Client: What is the starting design, and how does it sit?

Consultant: The target is Immunity protein 70 from Microbacteriaceae: MPSFRVGPISYTVGRADFLGSFFDTITVRLEDGSRGSRYPILASFYTAGELSSATAAIARDELRDVVDALSAFLPTDVVWDADDSTRRPPWGDEIAPSILTLADYHVTADGRRLHEVLDTALDASVRVQRPLRIA

The binder is a nanobody, numbered sequentially rather than by an antibody scheme: QVQLQESGGGLVQPGGSLRLSCAASGSISSIKVEGWYRQAPGKQRELVAAITRRGRPIYADSVKGRFTISRDNAKNTVYLQMNSLKPEDTAVYYCTAFSLEYHKRYWGQGTQVTVSS

Structure prediction before any mutation:
């Protein structure tokens, strides 16, 4: 199961298809289906599985814009497969009433908002000057 | 609490224009994003356009190049300029806002837009 790692620090994420759904949602809803066209650093992080500490601050700026923009969408606008918009989540399609925007749809296996966990991991990468990895 | 007051809907011929307004009042300092959804009969409600607190516009593919969203911060009002209207734009248009402080999405009452010859 994927996690984010900064040196010895590990951040719980969840299933690989759940993590992929977050980035697919960005691509479809915010980038007109062209991955990285607006958020190249976040896209590179996902596709390469790694981000240097030198670019982590830029990724944080991109993530803030992503969170703002995804807040315009309803949680039901989530994307599970960028190539098939009719696909449903494999873990069920019920959405907790407390999830009010698409920005907050993705919740990690330990119950945290994915975008907050990623921001925390990016901040750690900047502070300790170590790469952020998907492990 | 946030209150949203919509105006500007109506009947227009294909190729025509309308301008929708959504005035926000109440606890508006916590609003993160404002925008417009629409719902045609028998269809699900869909995003039309939104504008973030930082001023970034977002458009559905079906309206790009024809609709423009803007904000007047002095009047706490969001506008949707709709040009080159088509019959498929016929729907009830709902203003929406998301408030961080109340962790709540607010909806206007809806305004009918009808594009017909």
């Amino acid at each position: 199961m994927p996690s984010f790692r900064v040196g010895p620090i590990s951040y719980t994420v969840g299933r690989a298809d759940f993590l992929g759904s977050f980035f697919d949602t960005i691509t479809v809803r915010l980038e007109d289906g062209s991955r990285g066209s607006r958020y190249p650093i976040l896209a590179s992080f996902y596709t390469a599985g790694e981000l240097s500490s030198a670019t982590a601050a830029i990724a944080r700026d991109e993530l803030r814009d992503v969170v703002d923009a995804l807040s315009a969408f309803l949680p039901t606008d989530v994307v599970w497969d960028a190539d098939d918009s009719t696909r449903r989540p494999p873990w069920g399609d019920e959405i907790a009433p407390s999830i009010l925007t698409l920005a907050d749809y993705h919740v990690t296996a330990d119950g945290r908002r994915l975008h907050e966990v990623l921001d925390t991991a990016l901040d750690a990468s900047v502070r300790v000057q170590r790469p952020l990895r998907i492990a | 609490q946030v209150q949203l007051q919509e105006s500007g809907g109506g009947l227009v011929q294909p190729g025509g224009s309308l301008r929708l307004s959504c005035a926000a009042s109440g606890s508006i300092s916590s609003i993160k994003v404002e925008g417009w959804y629409r719902q045609a009969p028998g269809k699900q409600r869909e995003l039309v356009a939104a504008i973030t607190r930082r001023g970034r516009p977002i458009y559905a593919d079906s309206v790009k190049g024809r609709f423009t969203i803007s904000r007047d911060n002095a009047k706490n009002t969001v506008y949707l300029q709709m040009n080159s209207l088509k019959p498929e734009d016929t729907a009830v248009y709902y203003c929406t806002a998301f408030s961080l402080e109340y962790h709540k999405r607010y909806w206007g009452q809806g305004t009918q837009v009808t594009v017909s010859s």

Every structure and binding effect here is computed, not measured. The binder's CDR1 and CDR2 lie along the target helix spanning R64 to A72. Its framework Y37 and L47 meet the following loop at F73 and L74, and its CDR3 reaches target S98, L100 and T101.

Client: Binder R56 pairs with target D65, hydrogen-bonds to Y39 and lies against the like-charged R38. Binder H103 bonds to target S98's backbone and touches L100, while binder R105 bonds to target S71's backbone and touches L74. What's the predicted outcome of R56->I/H103->R/R105->F?

Consultant: A reduction, with no reliable pose. Several polar contacts are put at risk together, so no single mutation can be blamed.

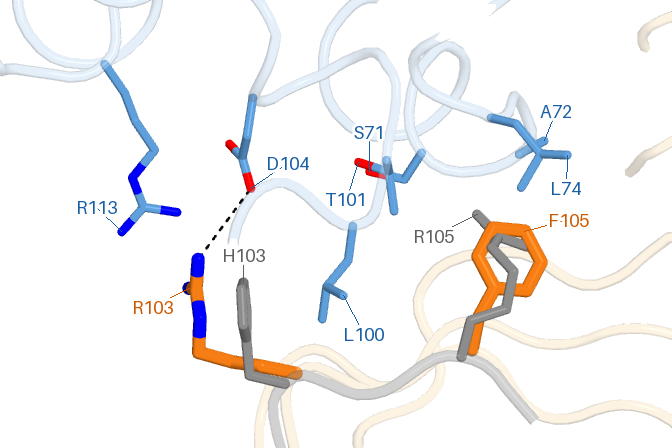
Binder R105->F and H103->R near target S71, L74 and L100, with old side chains gray, new ones orange and target residues blue. The close-ups each come from a single predicted structure, whose polar contacts are dashed; the discussion ignores those that don't recur across predictions.

Client: Binder T52 rests against target D68. Would T52->Y/R56->Y/H103->I, which also replaces the partners of target D65 and S98, bind less well than the incumbent?

Consultant: Yes, far less well, by prediction. The pose is uncertain, but tyrosine may be too bulky for threonine's place against the helix.

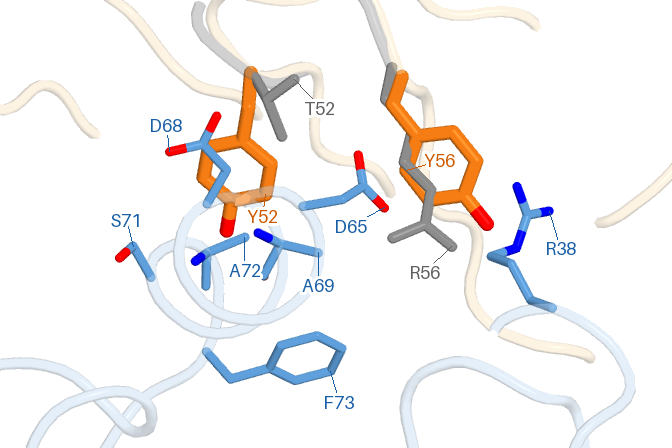
Binder T52->Y and R56->Y, overlaid on the earlier pose, near target R38, D65 and D68.

Client: Binder A50 grazes target A72, and binder I58 nestles against target A69 and F73. Is A50->I/I58->H predicted to strengthen or weaken binding?

Consultant: To weaken it greatly, leaving no dependable placement. Extra bulk and a polar ring plausibly disturb this nonpolar patch.

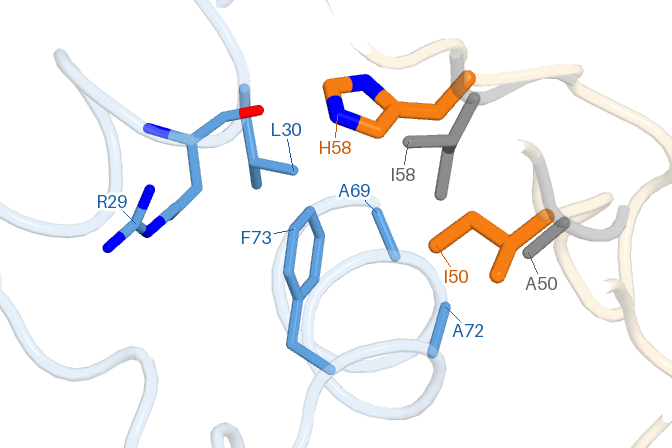
Binder I58->H and A50->I, overlaid on the earlier pose, near target A69, A72 and F73.

Client: Binder V33 touches target S71 and A72. After V33->I/I58->V/R105->K, which also alters the contacts with target F73 and L74, does it bind more or less avidly?

Consultant: Much less avidly, the predictions suggest, and the pose is unresolved. These are conservative mutations, so exact shape may matter here.

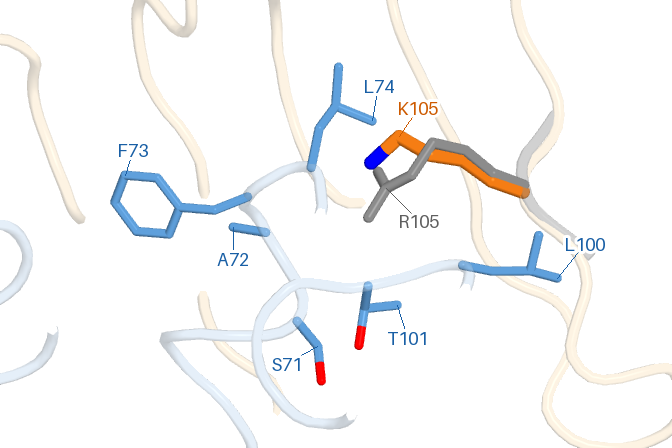
Binder R105->K, overlaid on the earlier pose, near target S71 and L74.

Client: Binder R54 pairs with target D68 and lies against the like-charged R64. What's the outcome of T52->A/R54->Q/R56->L, all facing that helix?

Consultant: A large predicted reduction, with no trustworthy pose. Removing both arginines may leave target D65 and D68 short of positive partners.

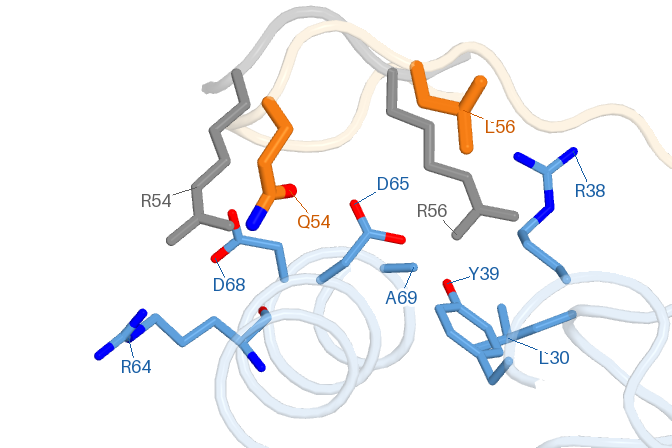
Binder R56->L and R54->Q, overlaid on the earlier pose, near target R64, D65 and D68.

Client: Would I58->D/R105->D, replacing the binder's contacts with target A69, F73, S71 and L74, bind less well than the incumbent?

Consultant: Yes, predicted binding is far poorer and the placement unclear. Burying a carboxylate against nonpolar residues is generally costly, and aspartate cannot donate arginine's hydrogen bond.

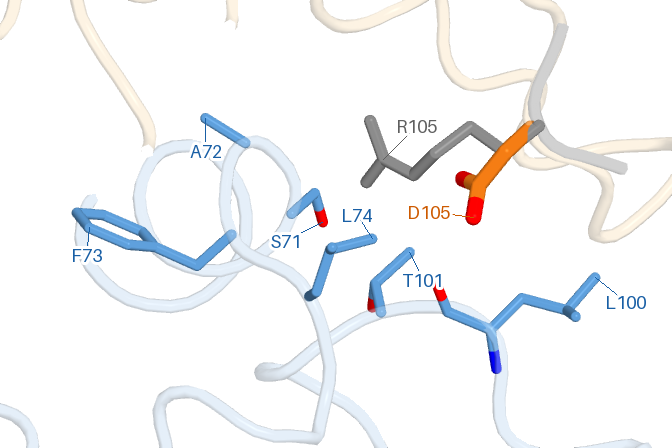
Binder R105->D, overlaid on the earlier pose, near target S71 and L74.

Client: Is V33->L/T52->V, where the binder meets target S71, A72 and D68, predicted to strengthen or weaken binding?

Consultant: To weaken it sharply, with no convincing pose. Leucine adds bulk against the helix and valine drops a hydroxyl beside an aspartate; either might matter.

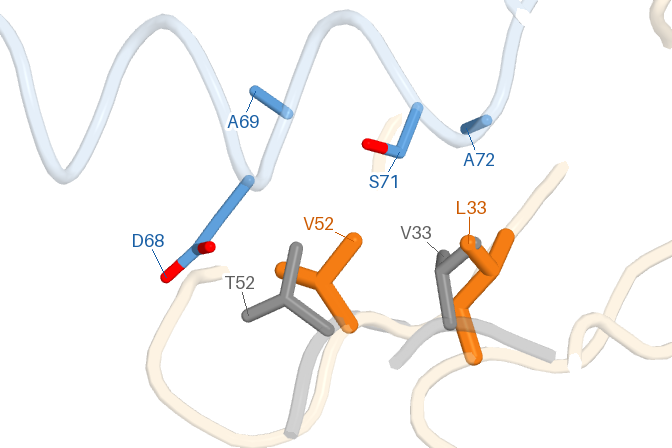
Binder V33->L and T52->V near target D68, S71 and A72.

Client: After T52->K/R56->I/I58->Y, at the binder's contacts with target D68, D65 and F73, does it bind more or less avidly?

Consultant: Far less avidly, as modelled, and its position is uncertain. Lysine could complement target D68, but it and tyrosine may need more room than they have.

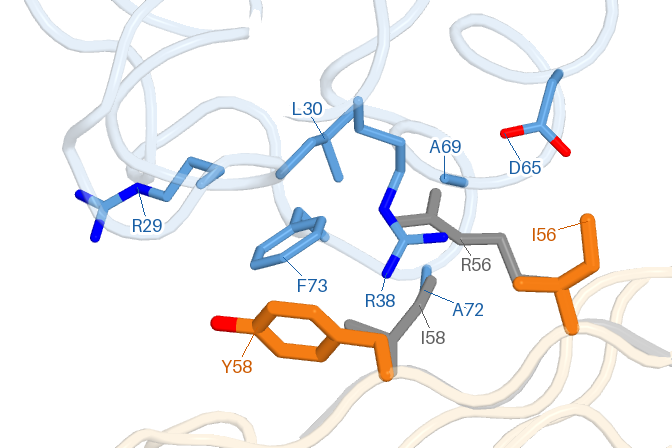
Binder I58->Y and R56->I, overlaid on the earlier pose, near target D65, A69 and F73.

Client: Binder K104 only brushes target L100. What's the outcome of T52->S/K104->I/R105->Q, which also changes the residues facing target D68 and S71?

Consultant: A steep predicted reduction. With no settled pose, I can only suspect that shorter side chains at binder positions 52 and 105 lose contact.

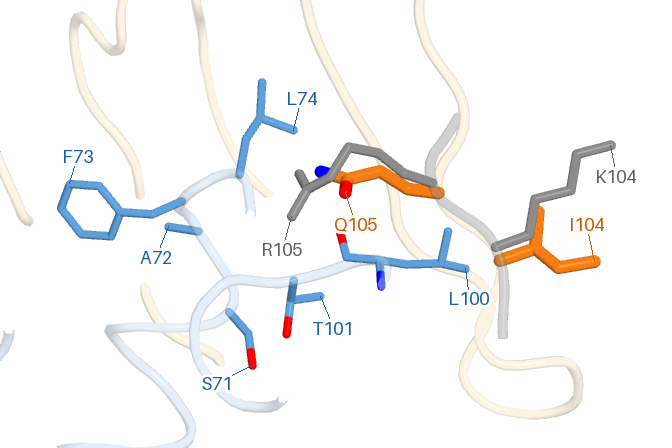
Binder R105->Q and K104->I, overlaid on the earlier pose, near target S71, L74 and L100.

Client: Binder K32 touches target S71, binder F98 lies against target L100 and T101, and the binder's own L100 has no steady partner. Would K32->T/F98->Y/L100->R bind less well than the incumbent?

Consultant: No, it is predicted to bind far better, and becomes the incumbent. Binder R100 lies along target V67, hydrogen-bonds to S71 and forms a salt bridge with D104, despite the like-charged R113 nearby. Binder Y98 adds contact with target S71, and binder T32 meets target D68. Elsewhere, binder R56 gains a bond to target L30's backbone, while binder R105 leaves target L74. Giving an idle position a charged partner probably helps, though the mutations share the credit.

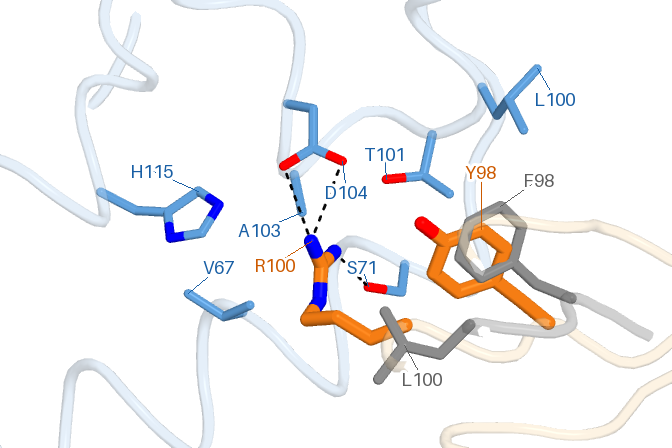
Binder F98->Y and L100->R near target V67, S71, T101 and D104.

Client: Binder R56 now bonds to target L30, Y39 and D65, still beside R38, while binder H103 only skims target L100 and R113. Is R56->I/H103->N predicted to strengthen or weaken binding?

Consultant: To strengthen it, so both mutations carry forward. Binder I56 gives up the polar bonds but rests on target D65, and binder P57's backbone bonds to target R38. Binder N103 bonds to target S98's backbone and touches L100, which binder Y98 releases. Relieving repulsion from target R38 may help. R56->I also appears in earlier losing mutants, so its companions evidently matter.

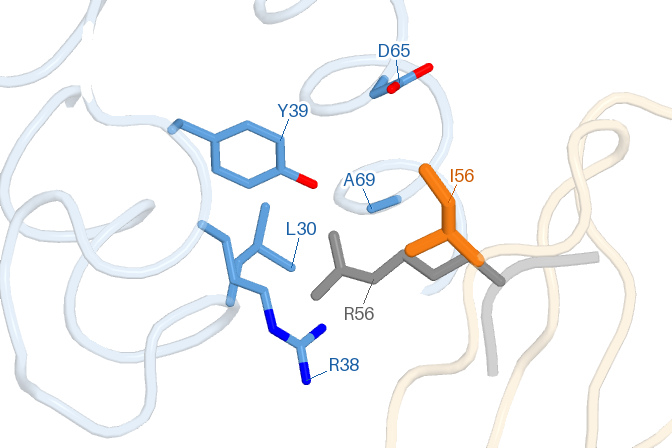
Binder R56->I near target R38, Y39 and D65.

Client: Binder I58 covers target A69 and F73, and binder R100 engages target V67, S71 and D104. After I58->M/R100->K, does it bind more or less avidly?

Consultant: Much less avidly, the prediction says. Binder M58 trades target F73 for A72, and binder K100 scarcely reaches target V67. Target D68 also loses its contact with binder T32 and a salt bridge with binder R53. Charge alone seems insufficient at binder position 100, where arginine's longer, forked end can bridge partners.

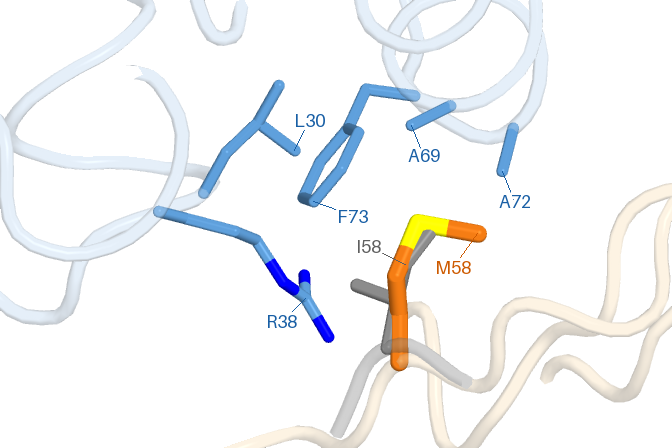
Binder I58->M near target A69, A72 and F73.

Client: Binder T52 now touches target D68 and A69, binder R54 pairs with target D65 near R64, and binder Y98 meets target S71 and T101. What's the outcome of T52->I/R54->H/Y98->L?

Consultant: A large predicted reduction. Binder I52 keeps the same neighbours, but H54 has no steady partner, and L98 exchanges target S71 for L100. Binder T32, I56 and P57 lose their contacts, while A50, R53 and R105 gain some. Losing the salt bridge to target D65 may loosen CDR2.

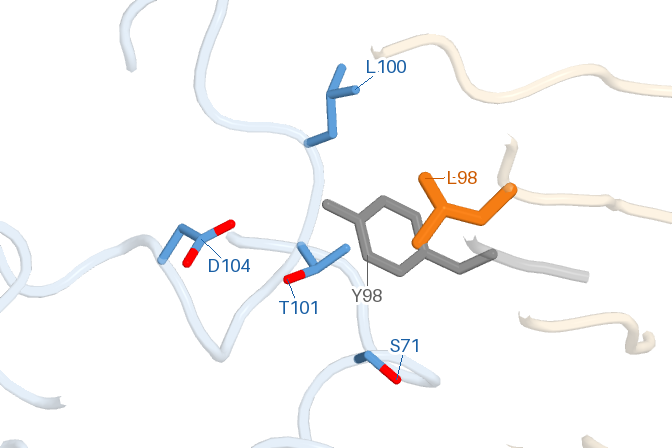
Binder Y98->L near target S71, L100 and T101.

Client: Would R54->Y/N103->F, replacing the binder's partners for target D65 and for S98 and L100, bind less well than the incumbent?

Consultant: Yes, far less well in the predictions. Binder Y54 only grazes target R64, D65 and D68, and binder F103 lies against target R113 instead. The rings apparently cannot repay a lost salt bridge and backbone hydrogen bond.

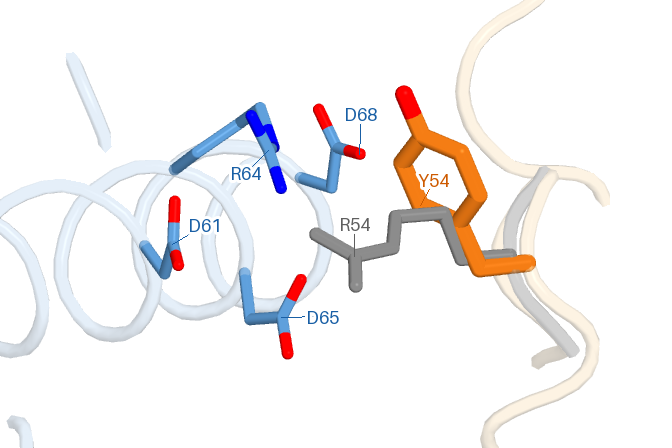
Binder R54->Y near target R64, D65 and D68.

Client: Binder P57's backbone bonds to target R38, and binder K104 still brushes target L100. Is P57->L/K104->A predicted to strengthen or weaken binding?

Consultant: To strengthen it, making this mutant the incumbent. Binder L57 has only marginal contact with target R38, as does binder A104 with target L100. The contacts don't explain the gain.

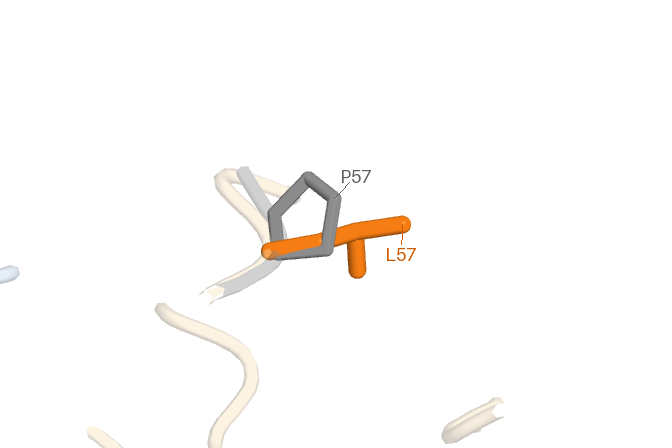
Binder P57->L, with no target residue close enough to draw.

Client: Binder T32 touches target D68, binder Y98 meets target S71 and T101, and binder N103 holds target S98 and L100. After T32->V/Y98->D/N103->D, does it bind more or less avidly?

Consultant: Far less avidly, it is predicted, with no credible pose. The aspartates remove a ring and a hydrogen-bond donor, and may be repelled by target D104.

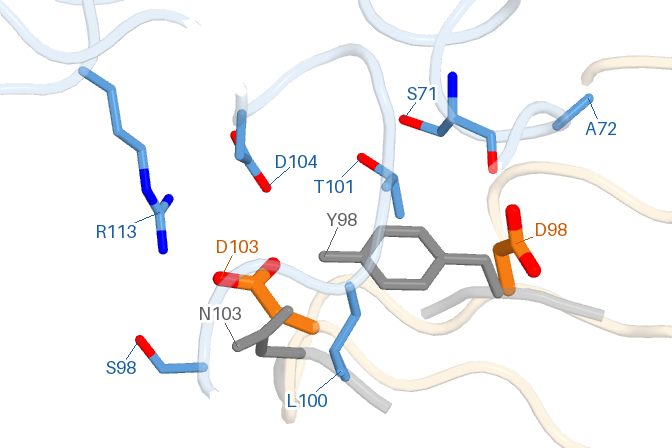
Binder N103->D and Y98->D, overlaid on the earlier pose, near target S98, L100, T101 and D104.

Client: Binder R100, N103 and R105 bond to target D104, S98 and S71, respectively. What's the outcome of R100->K/N103->Q/R105->F?

Consultant: A predicted reduction. Binder K100 finds no lasting partner, Q103 skims target L100 and R113, and F105 settles on target T101. Binder T32 and R53 again lose target D68. New contacts from binder L57 to target R38 and binder I58 to target L30 apparently cannot offset the missing polar bonds.

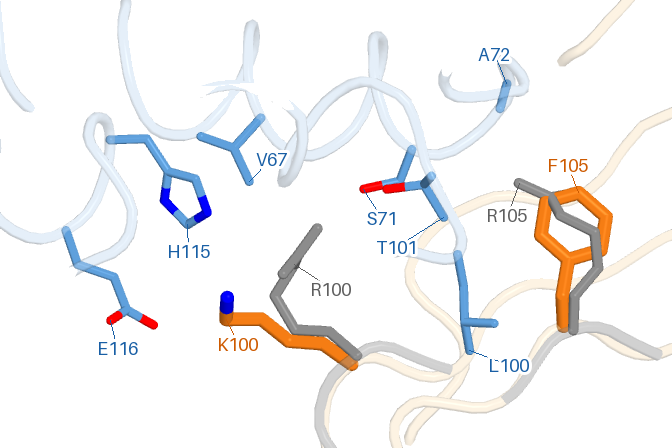
Binder R105->F and R100->K near target V67, S71 and T101.

Client: Which design comes out best?

Consultant: The one carrying K32->T/R56->I/P57->L/F98->Y/L100->R/H103->N/K104->A, predicted to bind far better than the start, with a confidently modelled interface: QVQLQESGGGLVQPGGSLRLSCAASGSISSITVEGWYRQAPGKQRELVAAITRRGILIYADSVKGRFTISRDNAKNTVYLQMNSLKPEDTAVYYCTAYSREYNARYWGQGTQVTVSS

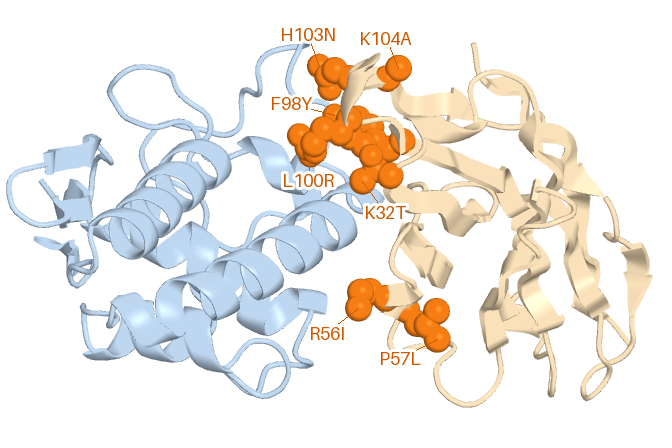
The whole final complex, with the target pale blue, the binder pale orange and the changed side chains as orange spheres.

Client: What does this target want from a binder?

Consultant: The predictions favor positive partners for its aspartates: binder R53 for target D68, R54 for D65, R100 for D104, and framework K64 for D32. They favor compact binder T32, V33 and T52 against the helix, I58 and L47 against target F73, and Y37 bonding to the backbone of target A72 and L74. In CDR3, they favor Y98 over target S71 and T101, with N103 and R105 bonding to the backbone of target S98 and S71. Binder position 56, beside target R38, can do without its charge.

Mutations were always combined, so individual preferences remain inferences. Still, the predictions argue against altering binder positions 33, 52 and 58, replacing R54 or R105, substituting lysine for R100, or putting aspartates on the CDR3 contact face.